The target is a PilT-like protein from an unclassified Candidatus Nitrotoga, and the sequence used here may be just one domain of it. Its binding site is largely helical, with a hydrophobic patch bordered by charged residues. The design is a 64-residue minibinder that meets this site with its first two helices.

Target sequence: MIYLDTSFLTPLFREEATSAKVAEFLSQQAADTLAVSKWASIEFASLTSRDVRVNALTASQGHRLIAEFDLMVAISLVVLNPDANDFDLAQKYVTNFATQLRGPDALHLAVAHNNGMEFIATLDNRMLSAAKKLKVSARRVIS

Starting binder: MSGLERFLYKIYPRIKKRDPEAYEKAKKVLKSFGISDEEIKKVDALIDSGKDKEAREYLKKLLQ

Folding the sequences together gives this model.
């Protein structure tokens, strides 16, 4: 089972150079092999809220993107709900100061590790670097 | 076409066959892209006839 962080999902909803490759990778995966954290819903909503506040999107566009994200998650992904063990492990990860890890990214790593995910699919180079230092499997999976 | 649209037209036949709840939600997403109930019925008929490739191509055209 592959864990998807918010950076890997975002190109499905906001046009980027990686959008076509992300959609192709995800469509090739077998049913029930893709997981996301409930935390990603908050991160995507937060990114969208910021884009509306800085006039990169209208309010209507922002609401539509959040609705599309929620529906894609509901129809296609296994949702993992973070628990106390995940927050405890995320705290340990962020306390490893050499990783320069932030709390939101540490929670992704913790949830993926505690749920036995094969790897984290991410487009965030900081996540890839931190995962390597923590010996948590993370991959870009697209070029 | 958005990354979500590219993803959705490819996986829609699988969703329809597998999960009635996910199928209803997927139809709601297609309607949000402007696809009509009649067009969805045509896509579904192709899938029910075992013509998944044709269903994906028709749905792809509707999203363009």
């Amino acid at each position: 089972m592959i864990y998807l962080d918010t950076s890997f999902l975002t190109p499905l909803f906001r046009e980027e150079a990686t959008s076509a490759k992300v959609a192709e990778f995800l469509s090739q995966q077998a049913a029930d092999t893709l997981a996301v954290s409930k935390w990603a819903s908050i991160e995507f909503a937060s990114l969208t809220s910021r884009d509306v506040r800085v006039n990169a999107l209208t309010a209507s566009q922002g609401h539509r993107l959040i609705a599309e994200f929620d529906l894609m998650v509901a129809i296609s992904l296994v949702v993992l709900n973070p628990d106390a063990n995940d927050f405890d492990l995320a705290q340990k990860y962020v306390t490893n100061f050499a990783t320069q890890l932030r709390g939101p990214d540490a929670l992704h790593l913790a949830v993926a590790h505690n749920n036995g995910m094969e790897f984290i699919a991410t487009l965030d180079n900081r996540m890839l670097s931190a995962a390597k230092k923590l010996k948590v499997s993370a991959r870009r999976v697209i070029s | 076409m958005s990354g979500l649209e590219r993803f959705l037209y490819k996986i829609y036949p699988r969703i329809k066959k597998r999960d009635p709840e996910a199928y209803e939600k997927a139809k709601k997403v297609l309607k949000s892209f402007g696809i009509s109930d009649e067009e969805i019925k045509k896509v579904d008929a192709l899938i029910d006839s075992g013509k998944d490739k044709e269903a994906r191509e028709y749905l792809k055209k509707l999203l363009q």

The target's hydrophobic patch includes Leu12, Phe13, Leu26, Leu71, Met72 and Ile75, with Glu24, Asp32, Arg64 and Glu68 among the charges around it. All structures and binding outcomes here are computed predictions, with no experiment behind them. Each mutant is built from the best design so far and compared with it.

## Mutant 1: position 4

What does p.Leu4Phe do near the start of the binder's first helix?

Result: It is predicted to boost binding. Leu4 makes a backbone hydrogen bond with target Leu12 and rests against Phe13, Glu68 and Met72. Phe4 keeps all of these and adds packing against Leu12 and Leu71, so the ring probably fills this mostly hydrophobic spot better. Phe4 is carried forward.

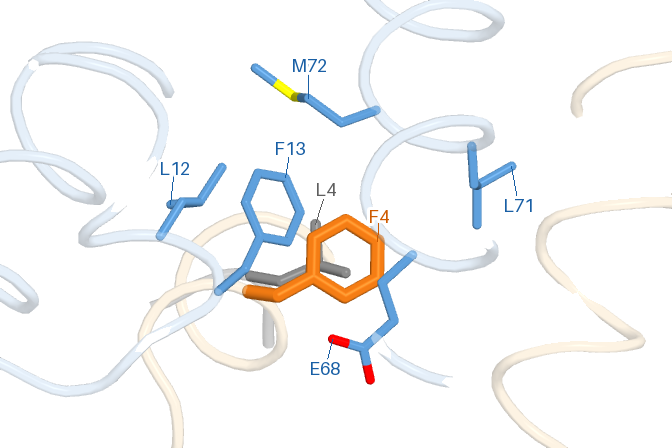
p.Leu4Phe beside target Leu12, Phe13, Leu71 and Met72, with the old side chain gray, the new one orange and target residues blue. Dashes in these pictures mark polar contacts in a single prediction; the text counts only contacts that most of the models share.

## Mutant 2: position 7

How does p.Phe7His fare one turn along that helix?

Result: Predicted binding is reduced. Phe7 lies against target Leu12, Leu26, Ser27, Met72 and Ser76. The smaller, more polar His7 hydrogen-bonds to Ser76 but keeps only the Met72 packing, and binder Lys10 loses its salt bridge to target Glu24. In this setting, the new bond does not seem to repay those losses. Phe7 stays.

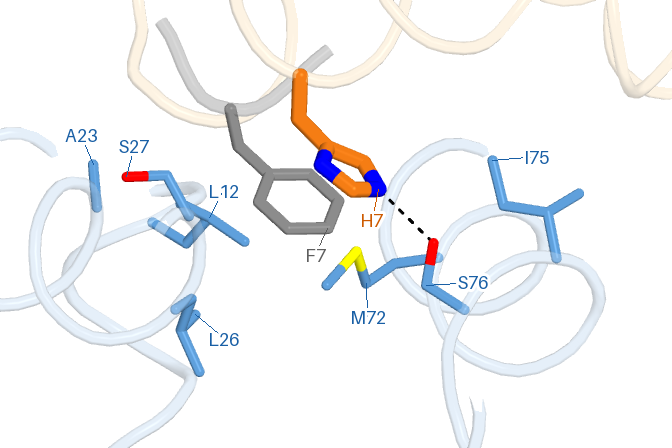
p.Phe7His with target Leu26, Ser27, Met72 and Ser76.

## Mutant 3: positions 4, 11 and 22

What happens with p.Phe4Asn/p.Ile11Tyr/p.Ala22Trp?

Result: Predicted binding is sharply reduced, and the binder can no longer be placed reliably. Polar asparagine replaces the ring at the hydrophobic patch, while larger aromatics replace binder Ile11 and Ala22, which both touch target Ile75. Lost packing or crowding could be responsible, but the replacements cannot be judged separately. None is kept.

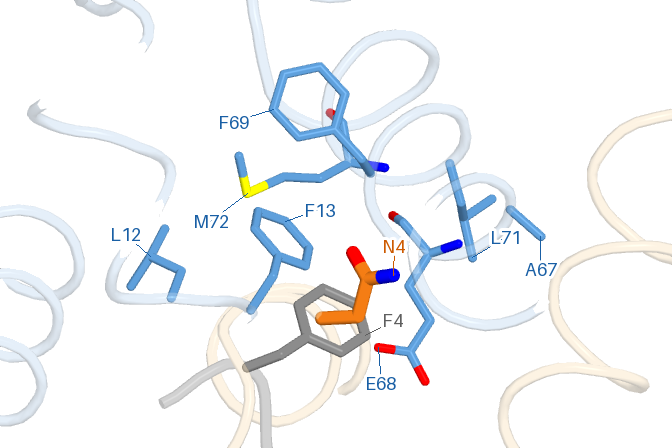
p.Phe4Asn with target Leu12, Phe13, Leu71 and Met72.

## Mutant 4: position 18

Does p.Arg18Gln, late in the first helix, make a difference?

Result: Predicted binding is essentially unchanged. Arg18 has a salt bridge to target Asp32 in the starting model, but in the best design so far it only grazes Ala31, as does Gln18. The charge appears to matter little here, and Arg18 remains.

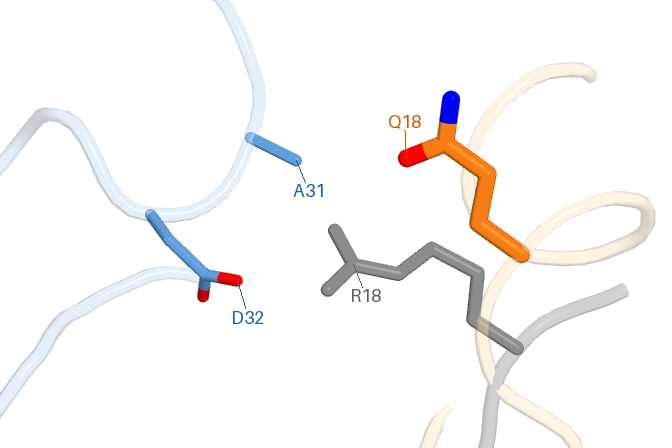
p.Arg18Gln near target Ala31 and Asp32.

## Mutant 5: positions 3, 7 and 25

What is the effect of p.Gly3Ala/p.Phe7His/p.Lys25His?

Result: The combination is predicted to diminish binding greatly, leaving no trustworthy model of the complex. Beforehand, binder Gly3 makes a backbone hydrogen bond to target Glu15, Phe7 covers Leu26 and Met72, and Lys25 leans on Leu71. His7 alone is already unfavorable on this design, and the other replacements may compound that. The mutant is dropped.

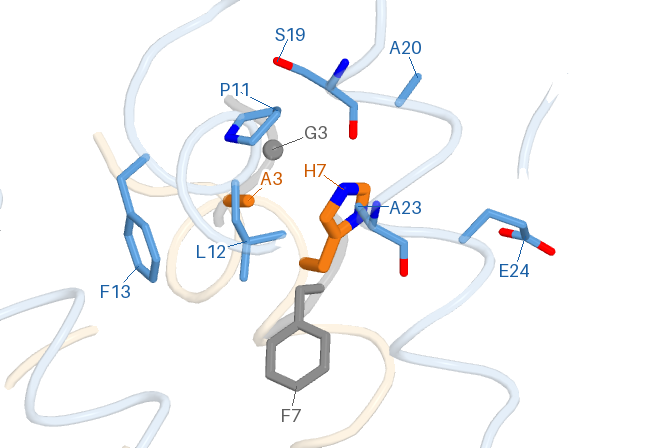
p.Phe7His and p.Gly3Ala laid onto the earlier design's pose, with target Leu12, Phe13, Ser19 and Ala23.

## Mutant 6: position 4

What does a larger ring do, as in p.Phe4Trp?

Result: Predicted binding stays about level. Trp4 retains the backbone hydrogen bond to target Leu12 and the contacts with Phe13, Glu68 and Met72, but lacks phenylalanine's packing against Leu12 and Leu71. The site seems to accept the extra bulk without rewarding it, so Phe4 stays.

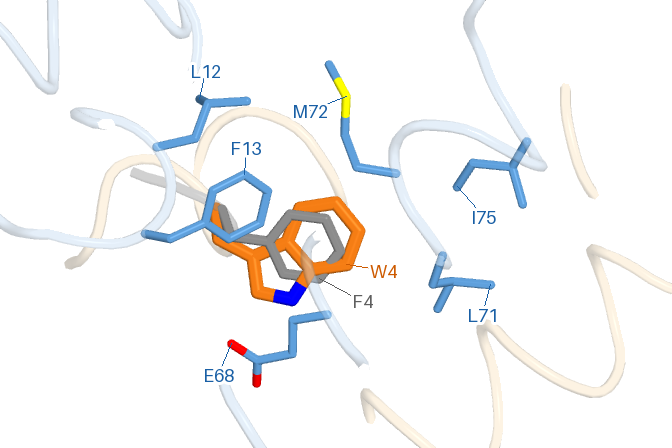
p.Phe4Trp among target Leu12, Phe13, Glu68, Leu71 and Met72.

## Mutant 7: positions 3 and 25

How does the binder respond to p.Gly3Arg/p.Lys25Tyr?

Result: Predicted binding is reduced. Arg3 trades glycine's backbone hydrogen bond to target Glu15 for a salt bridge and lies against Leu12, Ala20 and Ala23. Tyr25 keeps the Leu71 contact and hydrogen-bonds to Glu68.

However, the binder shifts. Its Lys10 loses the salt bridge to target Glu24, and its Glu5 approaches the like-charged Glu68. New local contacts can apparently cost more elsewhere than they bring. Neither replacement is kept.

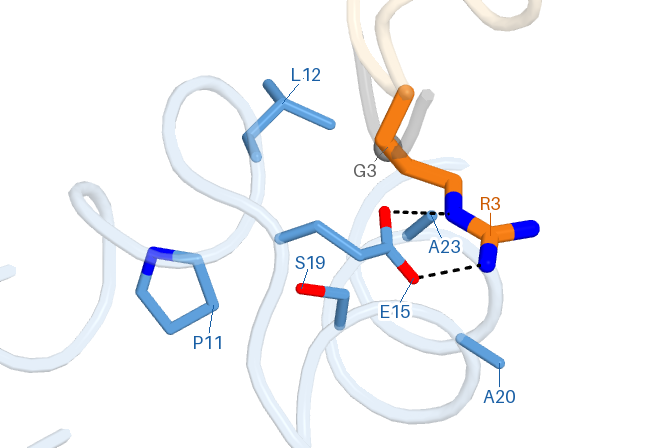
p.Gly3Arg with target Leu12, Glu15, Ala20 and Ala23.

## Mutant 8: position 29

What does p.Val29Asp do in the binder's second helix?

Result: It is predicted to diminish binding severely, and no dependable bound arrangement emerges. Val29 rests against target Leu71. Aspartate would put a negative charge against that hydrophobic side chain, where shedding water is costly, and it is also a poor helix former. Either could explain the result. Val29 stays.

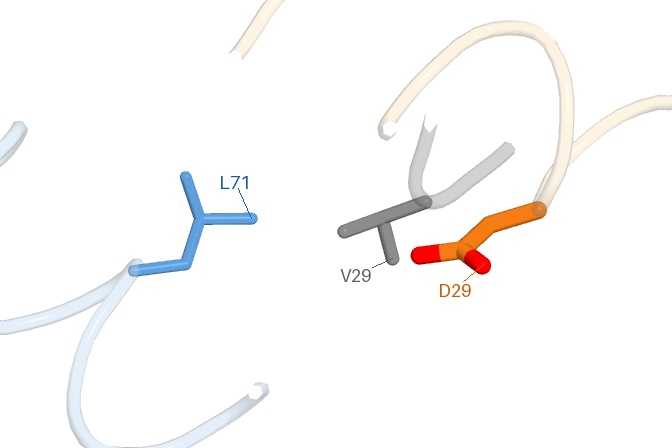
p.Val29Asp next to target Leu71.

## Mutant 9: positions 6 and 22

What comes of p.Arg6Ile/p.Ala22Arg, one replacement in each contacting helix?

Result: Predicted binding is improved. Ile6 gives up arginine's salt bridge to target Glu15 but covers Ala23 as well as Ala20, a good match for those small nonpolar residues. Ala22 touches only target Ile75, whereas Arg22 also lies along Ser76, forms a salt bridge with Asp32 and hydrogen-bonds to the Leu77 backbone. That reach looks useful, though the credit cannot be divided. Both are carried forward.

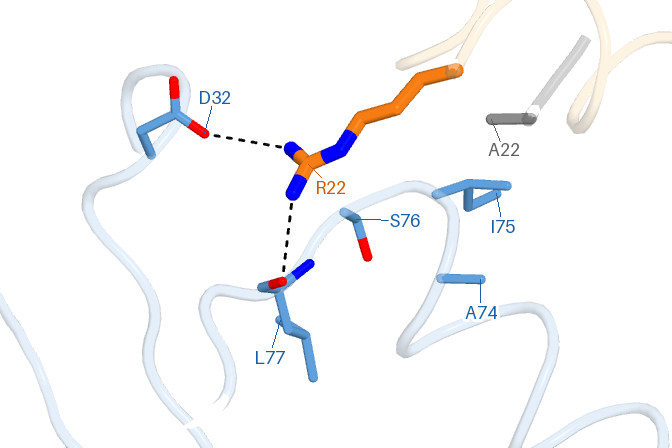
p.Ala22Arg with target Asp32, Ile75, Ser76 and Leu77.

## Mutant 10: positions 4, 10 and 25

Where does p.Phe4Ile/p.Lys10Ile/p.Lys25Asn lead?

Result: Predicted binding is greatly reduced, and the binder's placement becomes uncertain. The mutant removes both the ring against target Phe13 and Met72 and the lysine paired with Glu24. Binder Lys25 only brushes target Ala74 and Ile75 at this stage, so the first two replacements are likelier suspects, though neither is isolated. All are discarded.

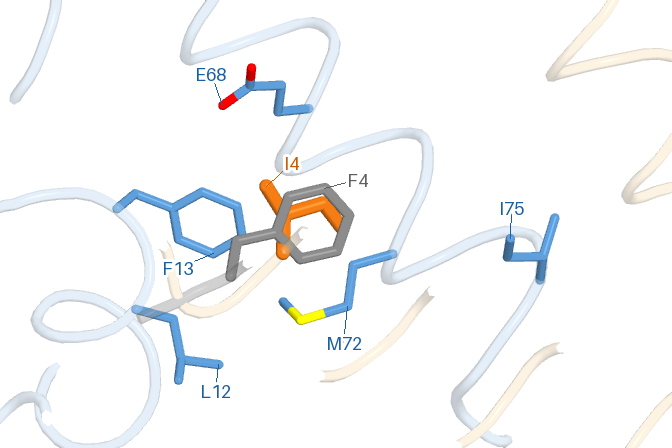
p.Phe4Ile with target Leu12, Phe13, Glu68 and Met72.

## Mutant 11: positions 3 and 7

How does p.Gly3Ala/p.Phe7His behave alongside Ile6 and Arg22?

Result: The pair is predicted to diminish binding substantially. Ala3 presses against target Leu12 and Ser19, which glycine only skims. His7 keeps the Leu26, Met72 and Ser76 contacts and hydrogen-bonds to Ser27 and Ser76. Binder Ile6 loses target Ala20, and Arg22 loses Ser76. The added methyl may crowd the helix, but these contacts do not explain so large a drop. Neither replacement is kept.

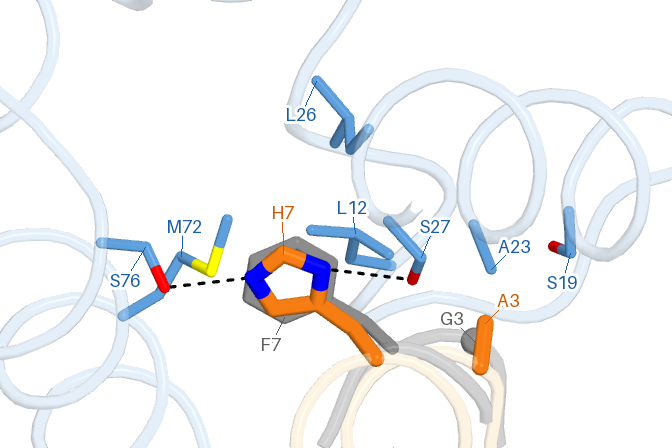
p.Phe7His and p.Gly3Ala with target Leu12, Ser19, Leu26, Ser27 and Ser76.

## Mutant 12: positions 10 and 11

What follows from p.Lys10Phe/p.Ile11Ala, midway along the first helix?

Result: Predicted binding is reduced by a wide margin. Both positions still touch target Ser27, but Phe10 cannot form lysine's salt bridge to Glu24, and binder Ile15 loses contact with target Ile75. The missing charge pair and the smaller residue at 11 may both contribute. Lys10 and Ile11 stay.

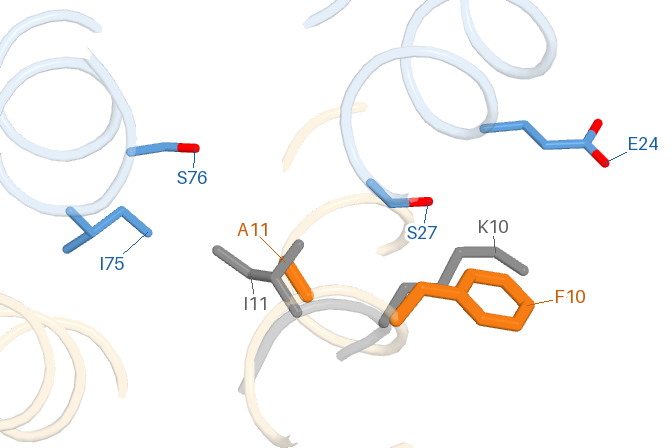
p.Lys10Phe and p.Ile11Ala near target Glu24, Ser27 and Ile75.

## Mutant 13: position 32

What does p.Ser32Leu do farther along the second helix?

Result: This replacement is predicted to boost binding. Ser32 has no lasting contact with the target. Leu32 lies against target Arg64 and forms a backbone hydrogen bond with it, while binder Phe4 gains Leu12 and Ile75. Leucine probably extends the interface by covering the nonpolar stem of arginine's side chain. It is carried forward.

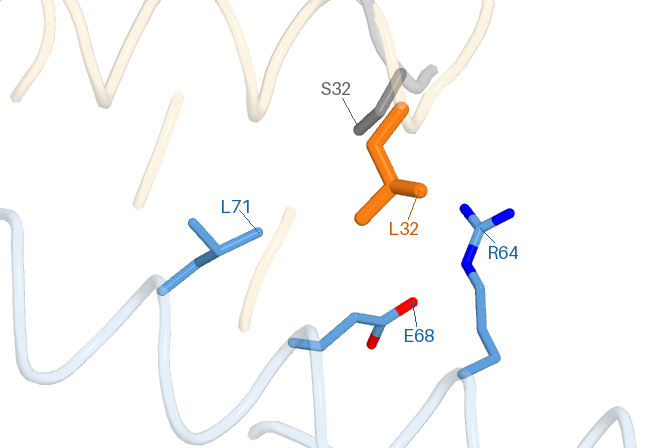
p.Ser32Leu with target Arg64, Glu68 and Leu71.

## Mutant 14: positions 18 and 28

Does p.Arg18His/p.Lys28Glu alter the picture?

Result: Predicted binding is improved. His18 loses arginine's faint contact with target Ala31, and Glu28 just reaches Leu71, where lysine has no stable contact. Those changes explain little. The benefit may be indirect, since binder Lys25 now settles against target Leu71 and Ile75, and Val29 gains Ile75. Both replacements are kept.

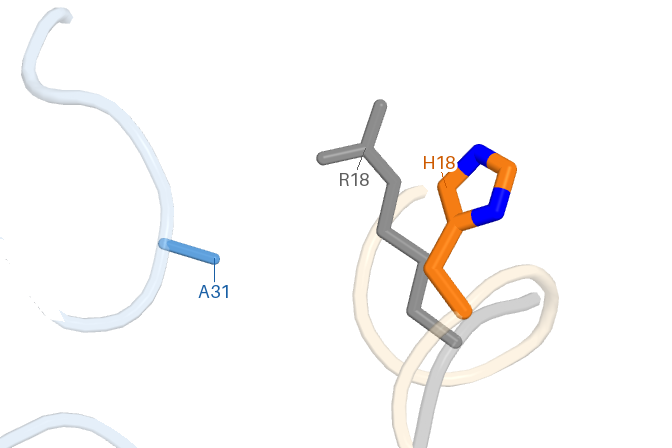
p.Arg18His near target Ala31.

## Mutant 15: positions 7, 25 and 29

How does p.Phe7His/p.Lys25Tyr/p.Val29Ala fare?

Result: Together they are predicted to boost binding. His7 keeps phenylalanine's contacts with target Leu26, Met72 and Ser76 and hydrogen-bonds to Ser27 and Ser76. Tyr25 adds Ala74 to lysine's Leu71 and Ile75, while Ala29 keeps Leu71 and releases Ile75, perhaps making room for the ring. Binder Gly3 also gains a backbone hydrogen bond with target Leu12.

His7 and Tyr25 both appear in earlier, weaker-predicted mutants, and His7 makes these same contacts in mutant 11, so their value seems to depend on their surroundings. All three replacements are carried forward.

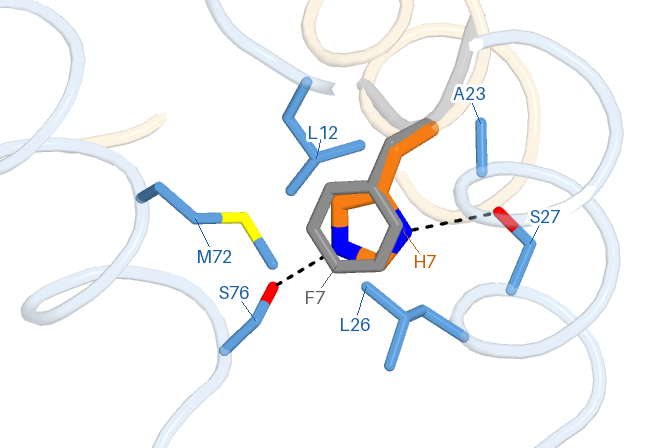
p.Phe7His with target Leu26, Ser27, Met72 and Ser76.

## Mutant 16: positions 7, 14 and 22

What is the effect of p.His7Ala/p.Arg14Ser/p.Arg22Leu?

Result: Predicted binding is sharply reduced, with no credible placement of the binder. Alanine cannot make histidine's hydrogen bonds. Leucine cannot reproduce Arg22's salt bridge to target Asp32 or its bonds to the backbone of Ala74, Ile75 and Leu77. Binder Arg14 only brushes target Gln29 and Ala31, so it probably matters less. The mutant is dropped.

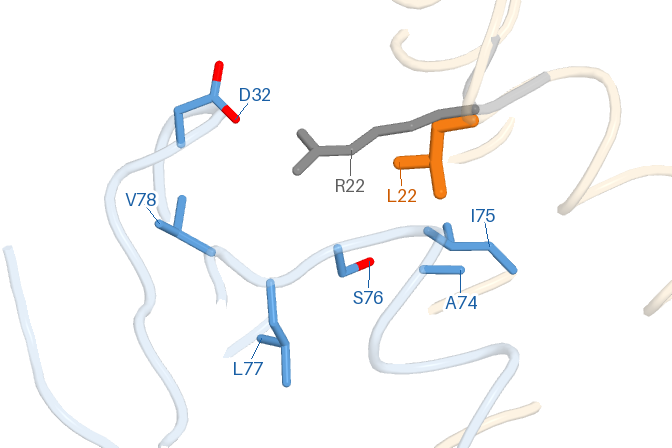
p.Arg22Leu laid onto the earlier design's pose, with target Asp32, Ala74, Ile75 and Leu77.

## What the target wants

The best design overall is mutant 15, with a confidently modelled interface and predicted binding far above that of the starting binder.

Final binder: MSGFEIHLYKIYPRIKKHDPERYEYAKEALKLFGISDEEIKKVDALIDSGKDKEAREYLKKLLQ

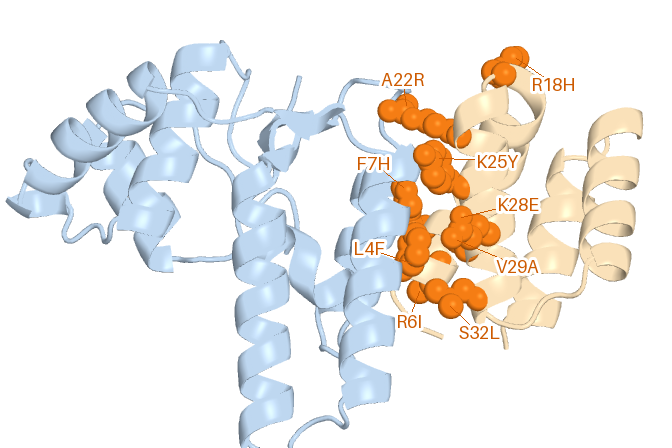
The whole final complex, with the target pale blue, the binder pale orange and side chains that differ from the start as orange spheres.

On the binder's first helix, the predictions favor phenylalanine at position 4, against target Leu12, Phe13 and Met72, with tryptophan tolerated. Position 7 suits a ring: phenylalanine, or histidine bonding to target Ser27 and Ser76 in the final combination. The favored design also has glycine at 3, isoleucines at 6 and 11, and lysine at 10 facing target Glu24.

On the second helix, they favor arginine at 22, reaching target Asp32 and the nearby backbone, and leucine at 32, against Arg64. Between them, Tyr25 and a small nonpolar residue at 29 cover target Leu71. Position 18 appears permissive.

The clearest thing to avoid is aspartate at 29. Mutants that enlarge Gly3, lose the ring at 4, or replace Lys10 or Arg22 are also predicted to bind less well, though each of those changes comes bundled with others.